The surface covered by the binder had two main parts: an exposed β-strand, whose backbone was open to hydrogen bonding, and a neighbouring helical stretch that displayed both nonpolar and basic side chains. It belonged to the host cell division inhibitor Icd-like protein of Enterobacteriaceae, and the binder was a nanobody of 122 residues. All structures and binding outcomes described here were predicted by computation, and none was measured.

The target sequence, possibly a single domain of the protein: MAGSQHTQTHPKFIWRFLALNRHDKKAKPRRLSVEAATERDARRILAPHFILSLAARLPVVEVSHA

The starting nanobody: QVQLQESGGGLVQAGGSLRLSCTTSGFTGNLFALSWFRQAPGEEREFVGAIRISNGGTYYADSVKGRFTISRDNAKNTFYLQMNSLKTEDTAVYYCAALDLDRDTDTIYVYWGQGTQVTVSS

Co-folded model of the target and the binder:
């Protein structure tokens, strides 16, 4: 798994959305994930760029040490 | 791997201006976006603004729109947050965050800087 290390003070999760690119009127909705501590943070990170619907939290094991 | 370092924070009087910098290293060359967040004591981290790398489009929270401007250095991996007409409520630790889209998994990985303190005195 690439990216940041798992030594943060709070657990992080992978949040999955159905996302529509705000810049492209012809874009199709796509599934897009983001690493964040909460759904609210995940939405704040993505909302400038996407219209978001449907949220799921993926298993936290991916962020934590197995 | 991407590393970010904020700088330029400090003490400034209300109505004043300050420019923050976010210098990236280990940059893959195709970050999706560079975002600024801030966190005041006892509060959650709040979105301030972002720049999309592909087209330079910028977006701002309503609370800073018209006062803050995001730009980047054409020749460098440095991004700026120009803060004008500062108010005491702008006091916070400011973080830059690089959004790196992994196209193989459609996952955005977020890399955070350590933060720089901005204090606006009345």
């Amino acid at each position: 798994m690439a990216g940041s290390q798992h030594t943060q003070t709070h657990p992080k999760f992978i949040w999955r959305f159905l996302a529509l690119n705000r810049h492209d009127k012809k874009a199709k909705p796509r599934r897009l994930s983001v690493e964040a501590a909460t759904e609210r943070d995940a939405r704040r990170i993505l909302a400038p760029h996407f219209i978001l619907s449907l949220a799921a939290r993926l298993p936290v094991v991916e962020v934590s040490h197995a | 791997q991407v590393q970010l370092q904020e700088s330029g924070g400090g003490l400034v009087q209300a109505g004043g201006s300050l420019r923050l910098s976010c210098t990236t290293s280990g940059f893959t060359g195709n970050l999706f976006a560079l975002s600024w967040f801030r966190q005041a004591p006892g509060e959650e981290r709040e979105f301030v603004g972002a720049i999309r790398i592909s087209n330079g489009g910028t977006y701002y929270a309503d609370s800073v729109k018209g006062r803050f401007t995001i730009s980047r250095d054409n020749a460098k991996n440095t991004f700026y947050l120009q803060m004008n007409s500062l108010k005491t409520e702008d006091t916070a630790v400011y973080y830059c965050a690089a959004l790196d889209l992994d196209r193989d998994t459609d996952t955005i990985y977020v890399y955070w800087g350590q933060g720089t303190q901005v204090t606006v005195s009345s």

Residues are numbered sequentially along each chain, not by an antibody scheme. At the start, the binder's CDR3 ran beside the target strand, with Asp106 and Ile108 pairing their backbones with target Ser33. The binder's Phe37, Leu99, Val110 and Trp112 gathered around target Ile45, and its Glu44 formed salt bridges with target Arg40 and Arg44. CDR1 and CDR2 covered target His23, His49 and Phe50. Each trial was made from, and compared with, the best design so far, called the reference.

When A33S and T107L were introduced in the first trial, the predicted complex was about as tight as before. The binder's Leu107 kept the threonine's contact with target Ser33 and extended it to Val34, while serine at binder position 33 only grazed target His49, as alanine had. Meanwhile, binder Ile108 lost its contact with target Leu32 and its backbone bond to Glu35, which may have offset the gain. The starting design remained the reference.

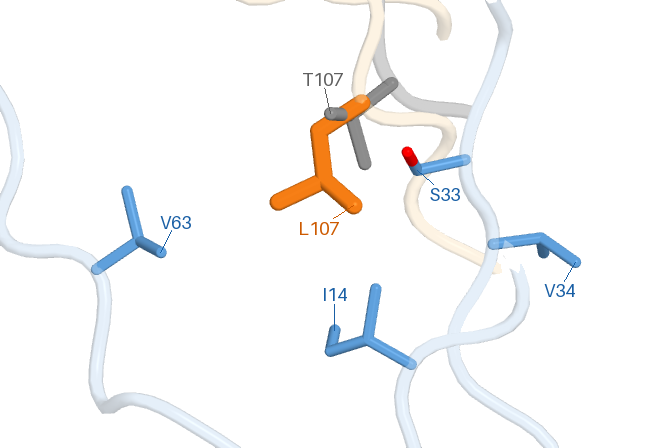
T107L beside target Ile14, Ser33 and Val34, with the old side chain in gray, the new one in orange and target residues in blue. Dashes in these pictures mark polar contacts in a single prediction; a bond that most other predictions lack is treated as absent in the text.

Computationally, the binder carrying D106N, T107I and Y109K bound comparably to the reference. Its Asn106 retained the backbone bond to target Ser33 and came to rest against Leu32. Its Ile107 only brushed the strand, and Lys109 found no lasting partner in place of the tyrosine's faint contact with target Glu35. Backbone pairing apparently tolerated these side chains, and the edits were not retained.

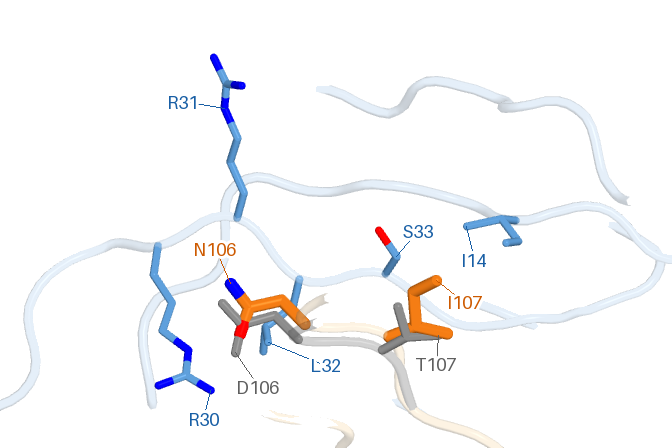
D106N and T107I beside target Ile14, Arg31, Leu32 and Ser33.

The predicted consequence of D106E, T107R and I108A was strengthened binding. The binder's Glu106, one methylene longer than aspartate, lay along target Arg31 and formed a salt bridge with it, while Arg107 formed another with target Glu35. The small Ala108 gave up target Leu32 and the backbone bond to Glu35 but still held Ser33 and Val34. Elsewhere, binder Ser35 and Arg52 gained hydrogen bonds to target His49 and Asn21, respectively, and binder Leu99 moved from target Ile45 to Leu46. Matching the strand's charges while reducing bulk plausibly seated the nanobody better, although no single edit could be credited. This design became the reference.

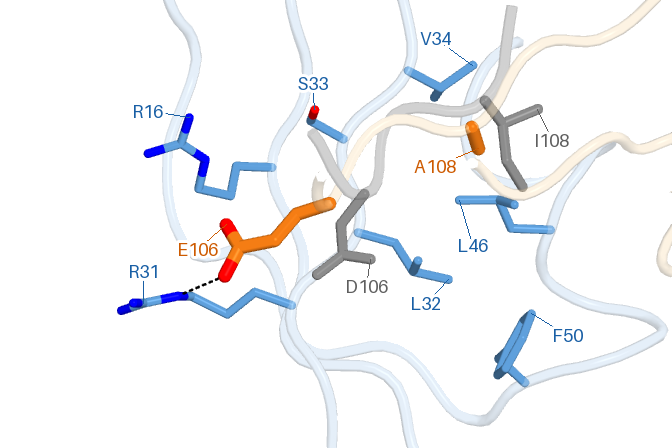
I108A and D106E with target Arg31, Leu32, Ser33, Val34 and Leu46.

When F32Y, R52Y and A108V were introduced, the modelled complex was far weaker. The binder's Tyr32 exchanged packing against target His49 for a hydrogen bond to Asn21, its Tyr52 left Asn21 for His23 and His49, and its Val108 reached target Leu46. However, binder Phe37, Leu99 and Leu101 lost their respective contacts with target Arg44, Leu46 and Phe50. The new side chains may have gained their contacts by displacing more useful ones, and they were discarded.

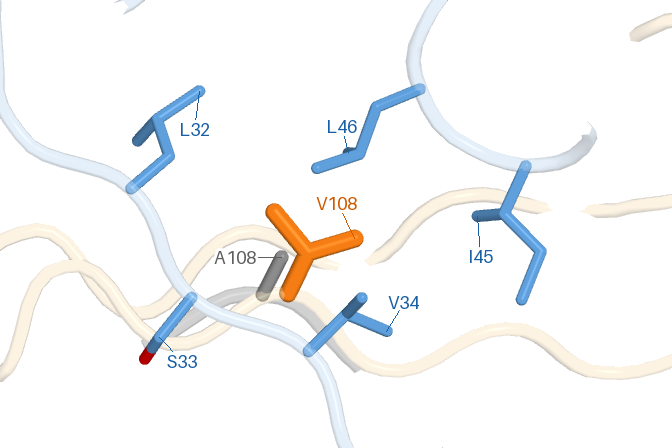
A108V among target Leu32, Val34, Ile45 and Leu46.

Computationally, the binder carrying R107T and A108I bound unfavorably compared with the reference. These reversions left Glu106 as the only difference from the start. The salt bridge to target Glu35 disappeared, binder Ile108 recovered its earlier strand contacts, and the nanobody shifted, losing hydrogen bonds to target His49 and Arg44. Although binder Glu106 gained a salt bridge to target Arg30, it did not suffice alone: Arg107, Ala108 or both evidently contributed, and both stayed.

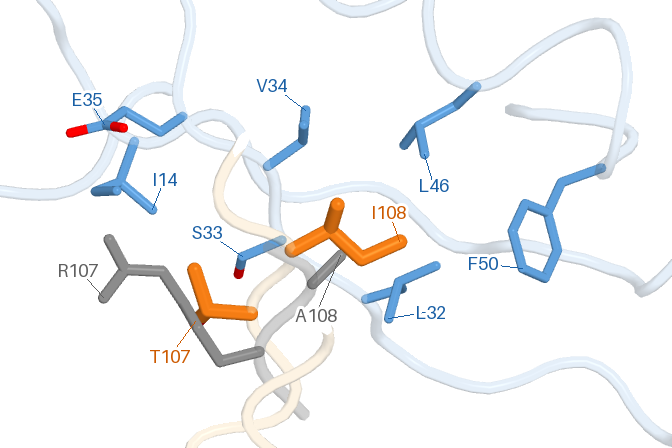
A108I and R107T with target Leu32, Ser33, Val34 and Glu35.

The predicted consequence of S35V and R52Y was greatly weakened binding. Valine lacked the hydroxyl that had bonded to target His49, and tyrosine replaced the arginine that had bonded to target Asn21. The variant could not be placed reliably on the target, so its contacts were unknown, and it was dropped. Tyr52 had now appeared in two large losses, though never alone.

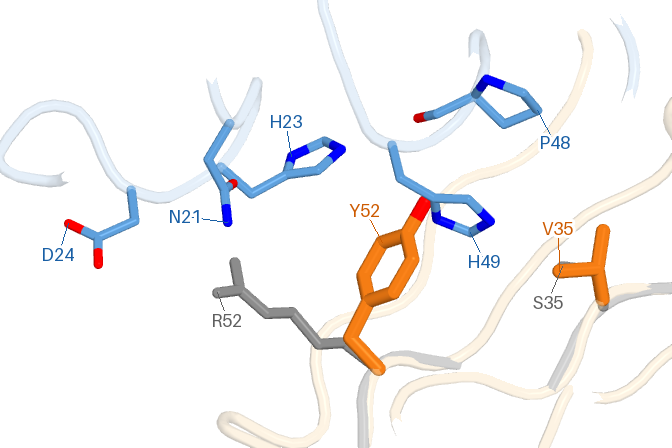
R52Y and S35V, laid onto the reference pose, near target Asn21, His23, Pro48 and His49.

When D102N and E106D were introduced, the predicted complex was much weaker, and again no dependable pose emerged. The binder's Asp102 had made no steady contact with the target, whereas Glu106 had paired with target Arg31. Shortening that acidic side chain offered the simpler explanation, but removing the charge at position 102 could also have disturbed the loop. The reference stood.

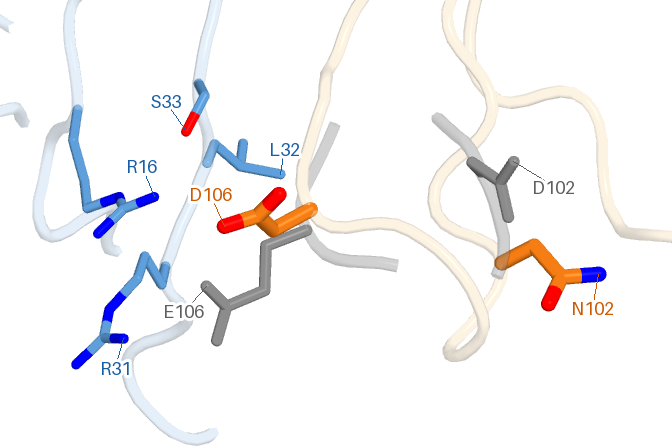
E106D and D102N with target Arg16, Arg31, Leu32 and Ser33.

Computationally, the binder carrying R52I, Y59R and V110I bound about as well as the reference. Its Ile52 traded the hydrogen bond to target Asn21 for packing against His23, and its Ile110 met target Ile45 as valine had. Its Arg59 stayed on target His23 and bonded to the backbone of Pro48, but brought a positive charge close to target Arg22. With the bond from binder Ser35 to target His49 also lost, gains and costs seemed to cancel, and the edits were left behind.

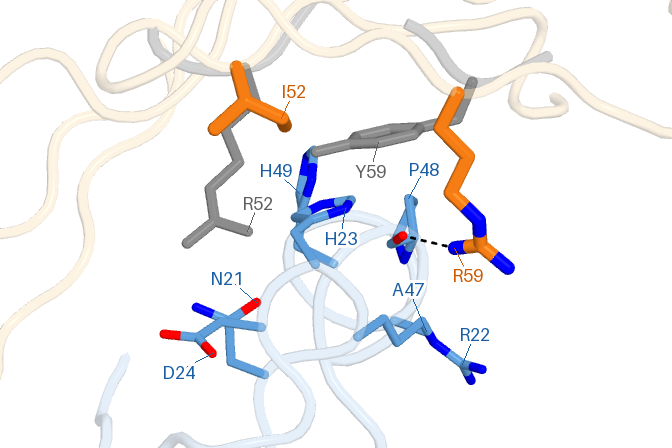
Y59R and R52I near target Asn21, Arg22, His23 and Pro48.

The computed consequence of Y59H, L99W and L101M was a large loss of binding. In the reference, binder Tyr59 had rested on target His23, Leu99 on target Leu46 and His49, and Leu101 on target Leu32 and Phe50. The variant's placement was too uncertain to show what replaced these contacts. Tryptophan may have been too bulky against the helix, but that remained conjecture, and none of the edits was kept.

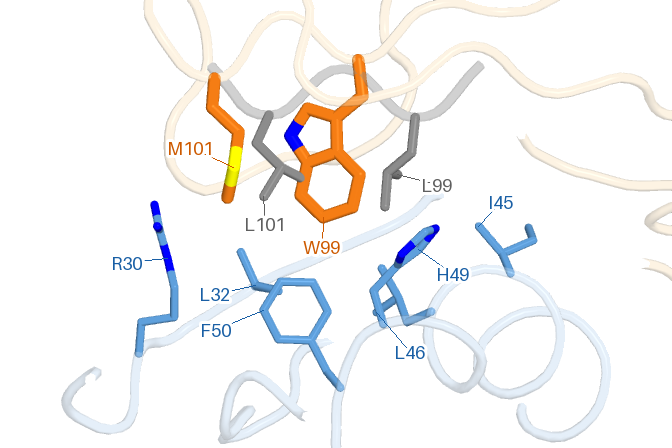
L99W and L101M with target Leu32, Ile45, Leu46, His49 and Phe50.

When E106D and R107I were introduced, the modelled complex was far weaker. The binder's Asp106 kept the backbone bond to target Ser33 but no longer engaged Arg31, and its Ile107 scarcely met Ser33 and could not pair with target Glu35. Hydrogen bonds to target His49 and Asn21 also vanished. Since binder Ala108 was still present, the small residue appeared insufficient without its charged neighbours. The reference was unchanged.

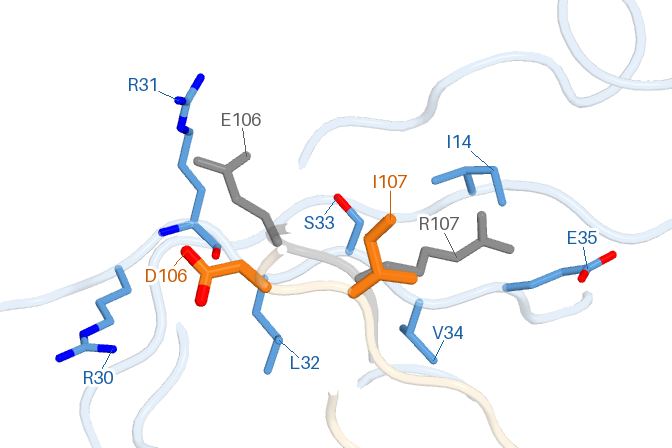
E106D and R107I along target Arg31, Ser33, Val34 and Glu35.

Computationally, the binder carrying F32W and R107H bound comparably to the reference. Its Trp32 preserved the aromatic packing against target His49 and Phe50 and added Asn21, which lost its bond to binder Arg52. His107 gave up the salt bridge, but hydrogen-bonded to target Ser33 and touched Val34. The bridge to target Glu35 thus seemed replaceable when other contacts compensated. Neither edit was carried forward.

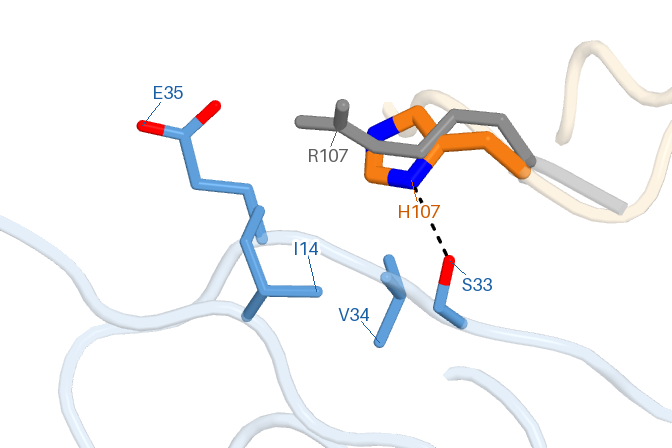
R107H beside target Ile14, Ser33, Val34 and Glu35.

The predicted consequence of R52H and E106I was weakened binding. The binder's Ile106 kept the backbone pairing and lay against target Arg31 and Leu32, but offered the arginine no countercharge. Its His52 touched target His23 in place of the hydrogen bond to Asn21. Added packing apparently did not repay the lost polar interactions, and the pair was set aside.

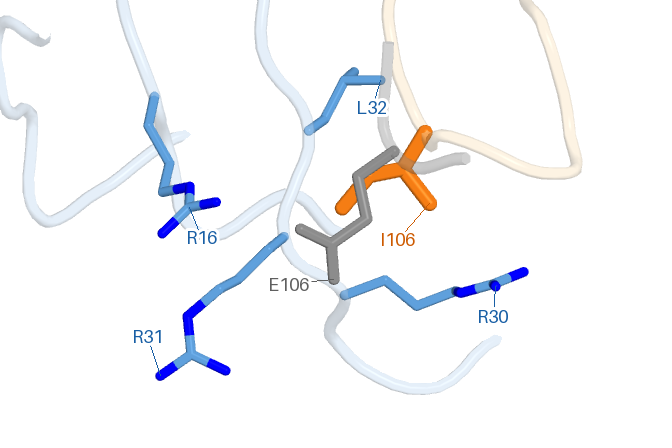
E106I beside target Arg16, Arg30, Arg31 and Leu32.

When A33S and S35N were introduced, the predicted complex was tighter. In CDR1, the binder's Ser33 now hydrogen-bonded to target His49, which alanine had hardly reached. Its Asn35 maintained a hydrogen bond to the same histidine and extended to target Ile45, which binder Phe37 also regained, although binder Leu99 left His49. Small polar groups plausibly suited a ring that can both donate and accept hydrogen bonds. A33S had made no such bond in the first trial, so its role probably depended on its surroundings. This design became the reference.

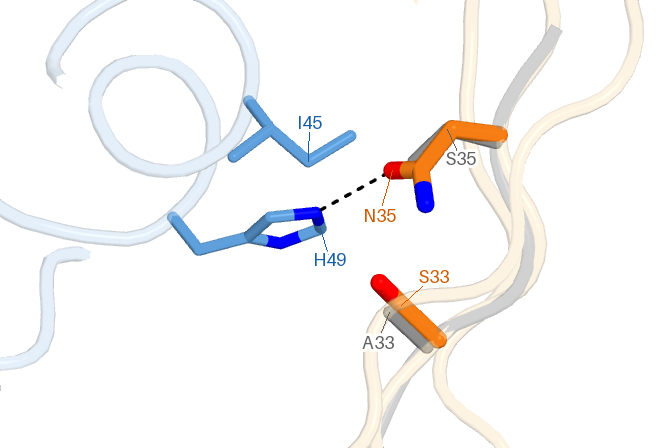
S35N and A33S with target Ile45 and His49.

Computationally, the binder carrying S33T, E106Y and R107F bound less favorably than this reference. Its Thr33 preserved the bond to target His49, while the aromatic rings spread over the strands, Tyr106 across target Arg30, Arg31 and Leu32, and Phe107 across target Ile14, Ser33 and Val34. The salt bridge to target Glu35 was lost, as was the contact of binder Leu101 with target Phe50. Broader coverage seemed a poor substitute for complementary charge, and the edits were dropped.

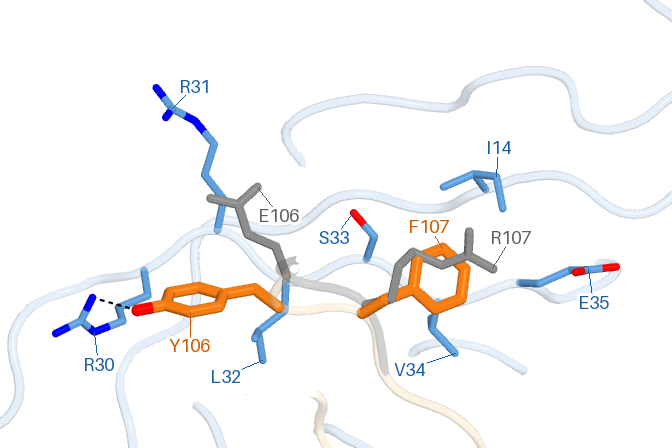
E106Y and R107F with target Ile14 and the strand from Arg30 to Glu35.

The predicted consequence of R52T, Y59N and L99V was greatly weakened binding. The binder's Thr52 made only glancing contact, as arginine had in this reference, and Asn59 still met target His23. The shorter Val99, however, merely skimmed target Ile45, where leucine had packed against both Ile45 and Leu46, and binder Leu101 slipped off target Phe50. Loosening of this nonpolar cluster was a likely cause, though not an isolated one. The reference was retained.

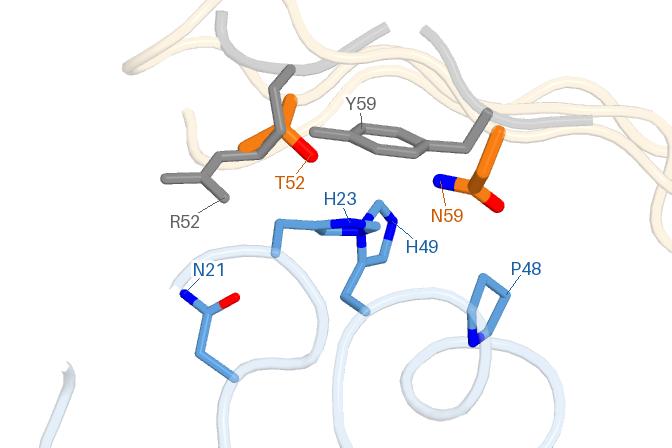
Y59N and R52T near target Asn21, His23, Pro48 and His49.

When Y59Q, L101Q and A108T were introduced, the modelled complex was much weaker. The binder's Gln59 gained hydrogen bonds to target His23 and the Pro48 backbone, but its Gln101 hardly touched target Leu32 and Phe50, which leucine had covered. Its Thr108 kept the backbone pairing and moved from target Val34 to Leu46, which binder Leu99 lost. Polar groups probably suited this oily patch poorly, and the edits were not adopted.

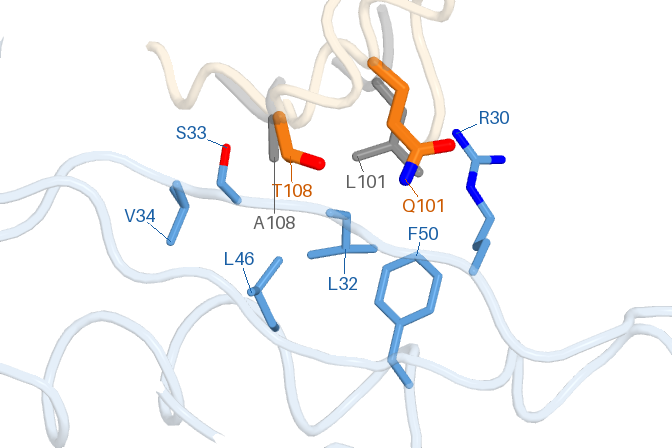
A108T and L101Q among target Leu32, Val34, Leu46 and Phe50.

The best design overall was that of the thirteenth trial, carrying A33S, S35N, D106E, T107R and I108A. It was predicted to bind far better than the start, with moderate confidence in the modelled interface.

Its sequence: QVQLQESGGGLVQAGGSLRLSCTTSGFTGNLFSLNWFRQAPGEEREFVGAIRISNGGTYYADSVKGRFTISRDNAKNTFYLQMNSLKTEDTAVYYCAALDLDRDTERAYVYWGQGTQVTVSS

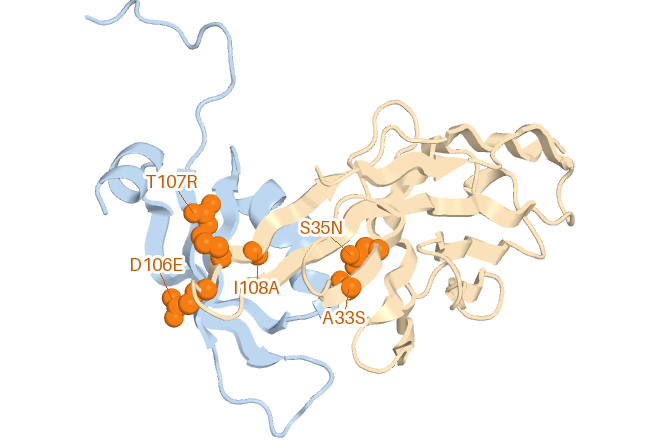
The whole final complex, with the target in pale blue, the binder in pale orange and the side chains that differ from the start as orange spheres.

Along the target strand, the predictions favored a CDR3 that paired its backbone with target Ser33 and matched the flanking charges, with glutamate at binder position 106 beside target Arg31 and arginine at 107 facing target Glu35. Histidine at 107 was tolerated alongside Trp32. Between strand and helix, they favored a small alanine at binder position 108 and leucines at 99 and 101 against target Leu32, Ile45, Leu46 and Phe50. Around target His49, they favored an aromatic residue at binder position 32 and compact hydrogen-bonding side chains at 33 and 35. The binder's framework residues Phe37, Glu44, Arg45 and Phe47 also held the helical stretch, but were never varied.

Because edits always came in groups, the cautions were inferences. The predictions argued against shortening the binder's Glu106 or exchanging it for a hydrophobic residue, enlarging Ala108, resizing Leu99, replacing Leu101 and placing tyrosine at 52. Extra contacts brought no predicted gain when they came at the expense of the charge pairing or the central nonpolar packing.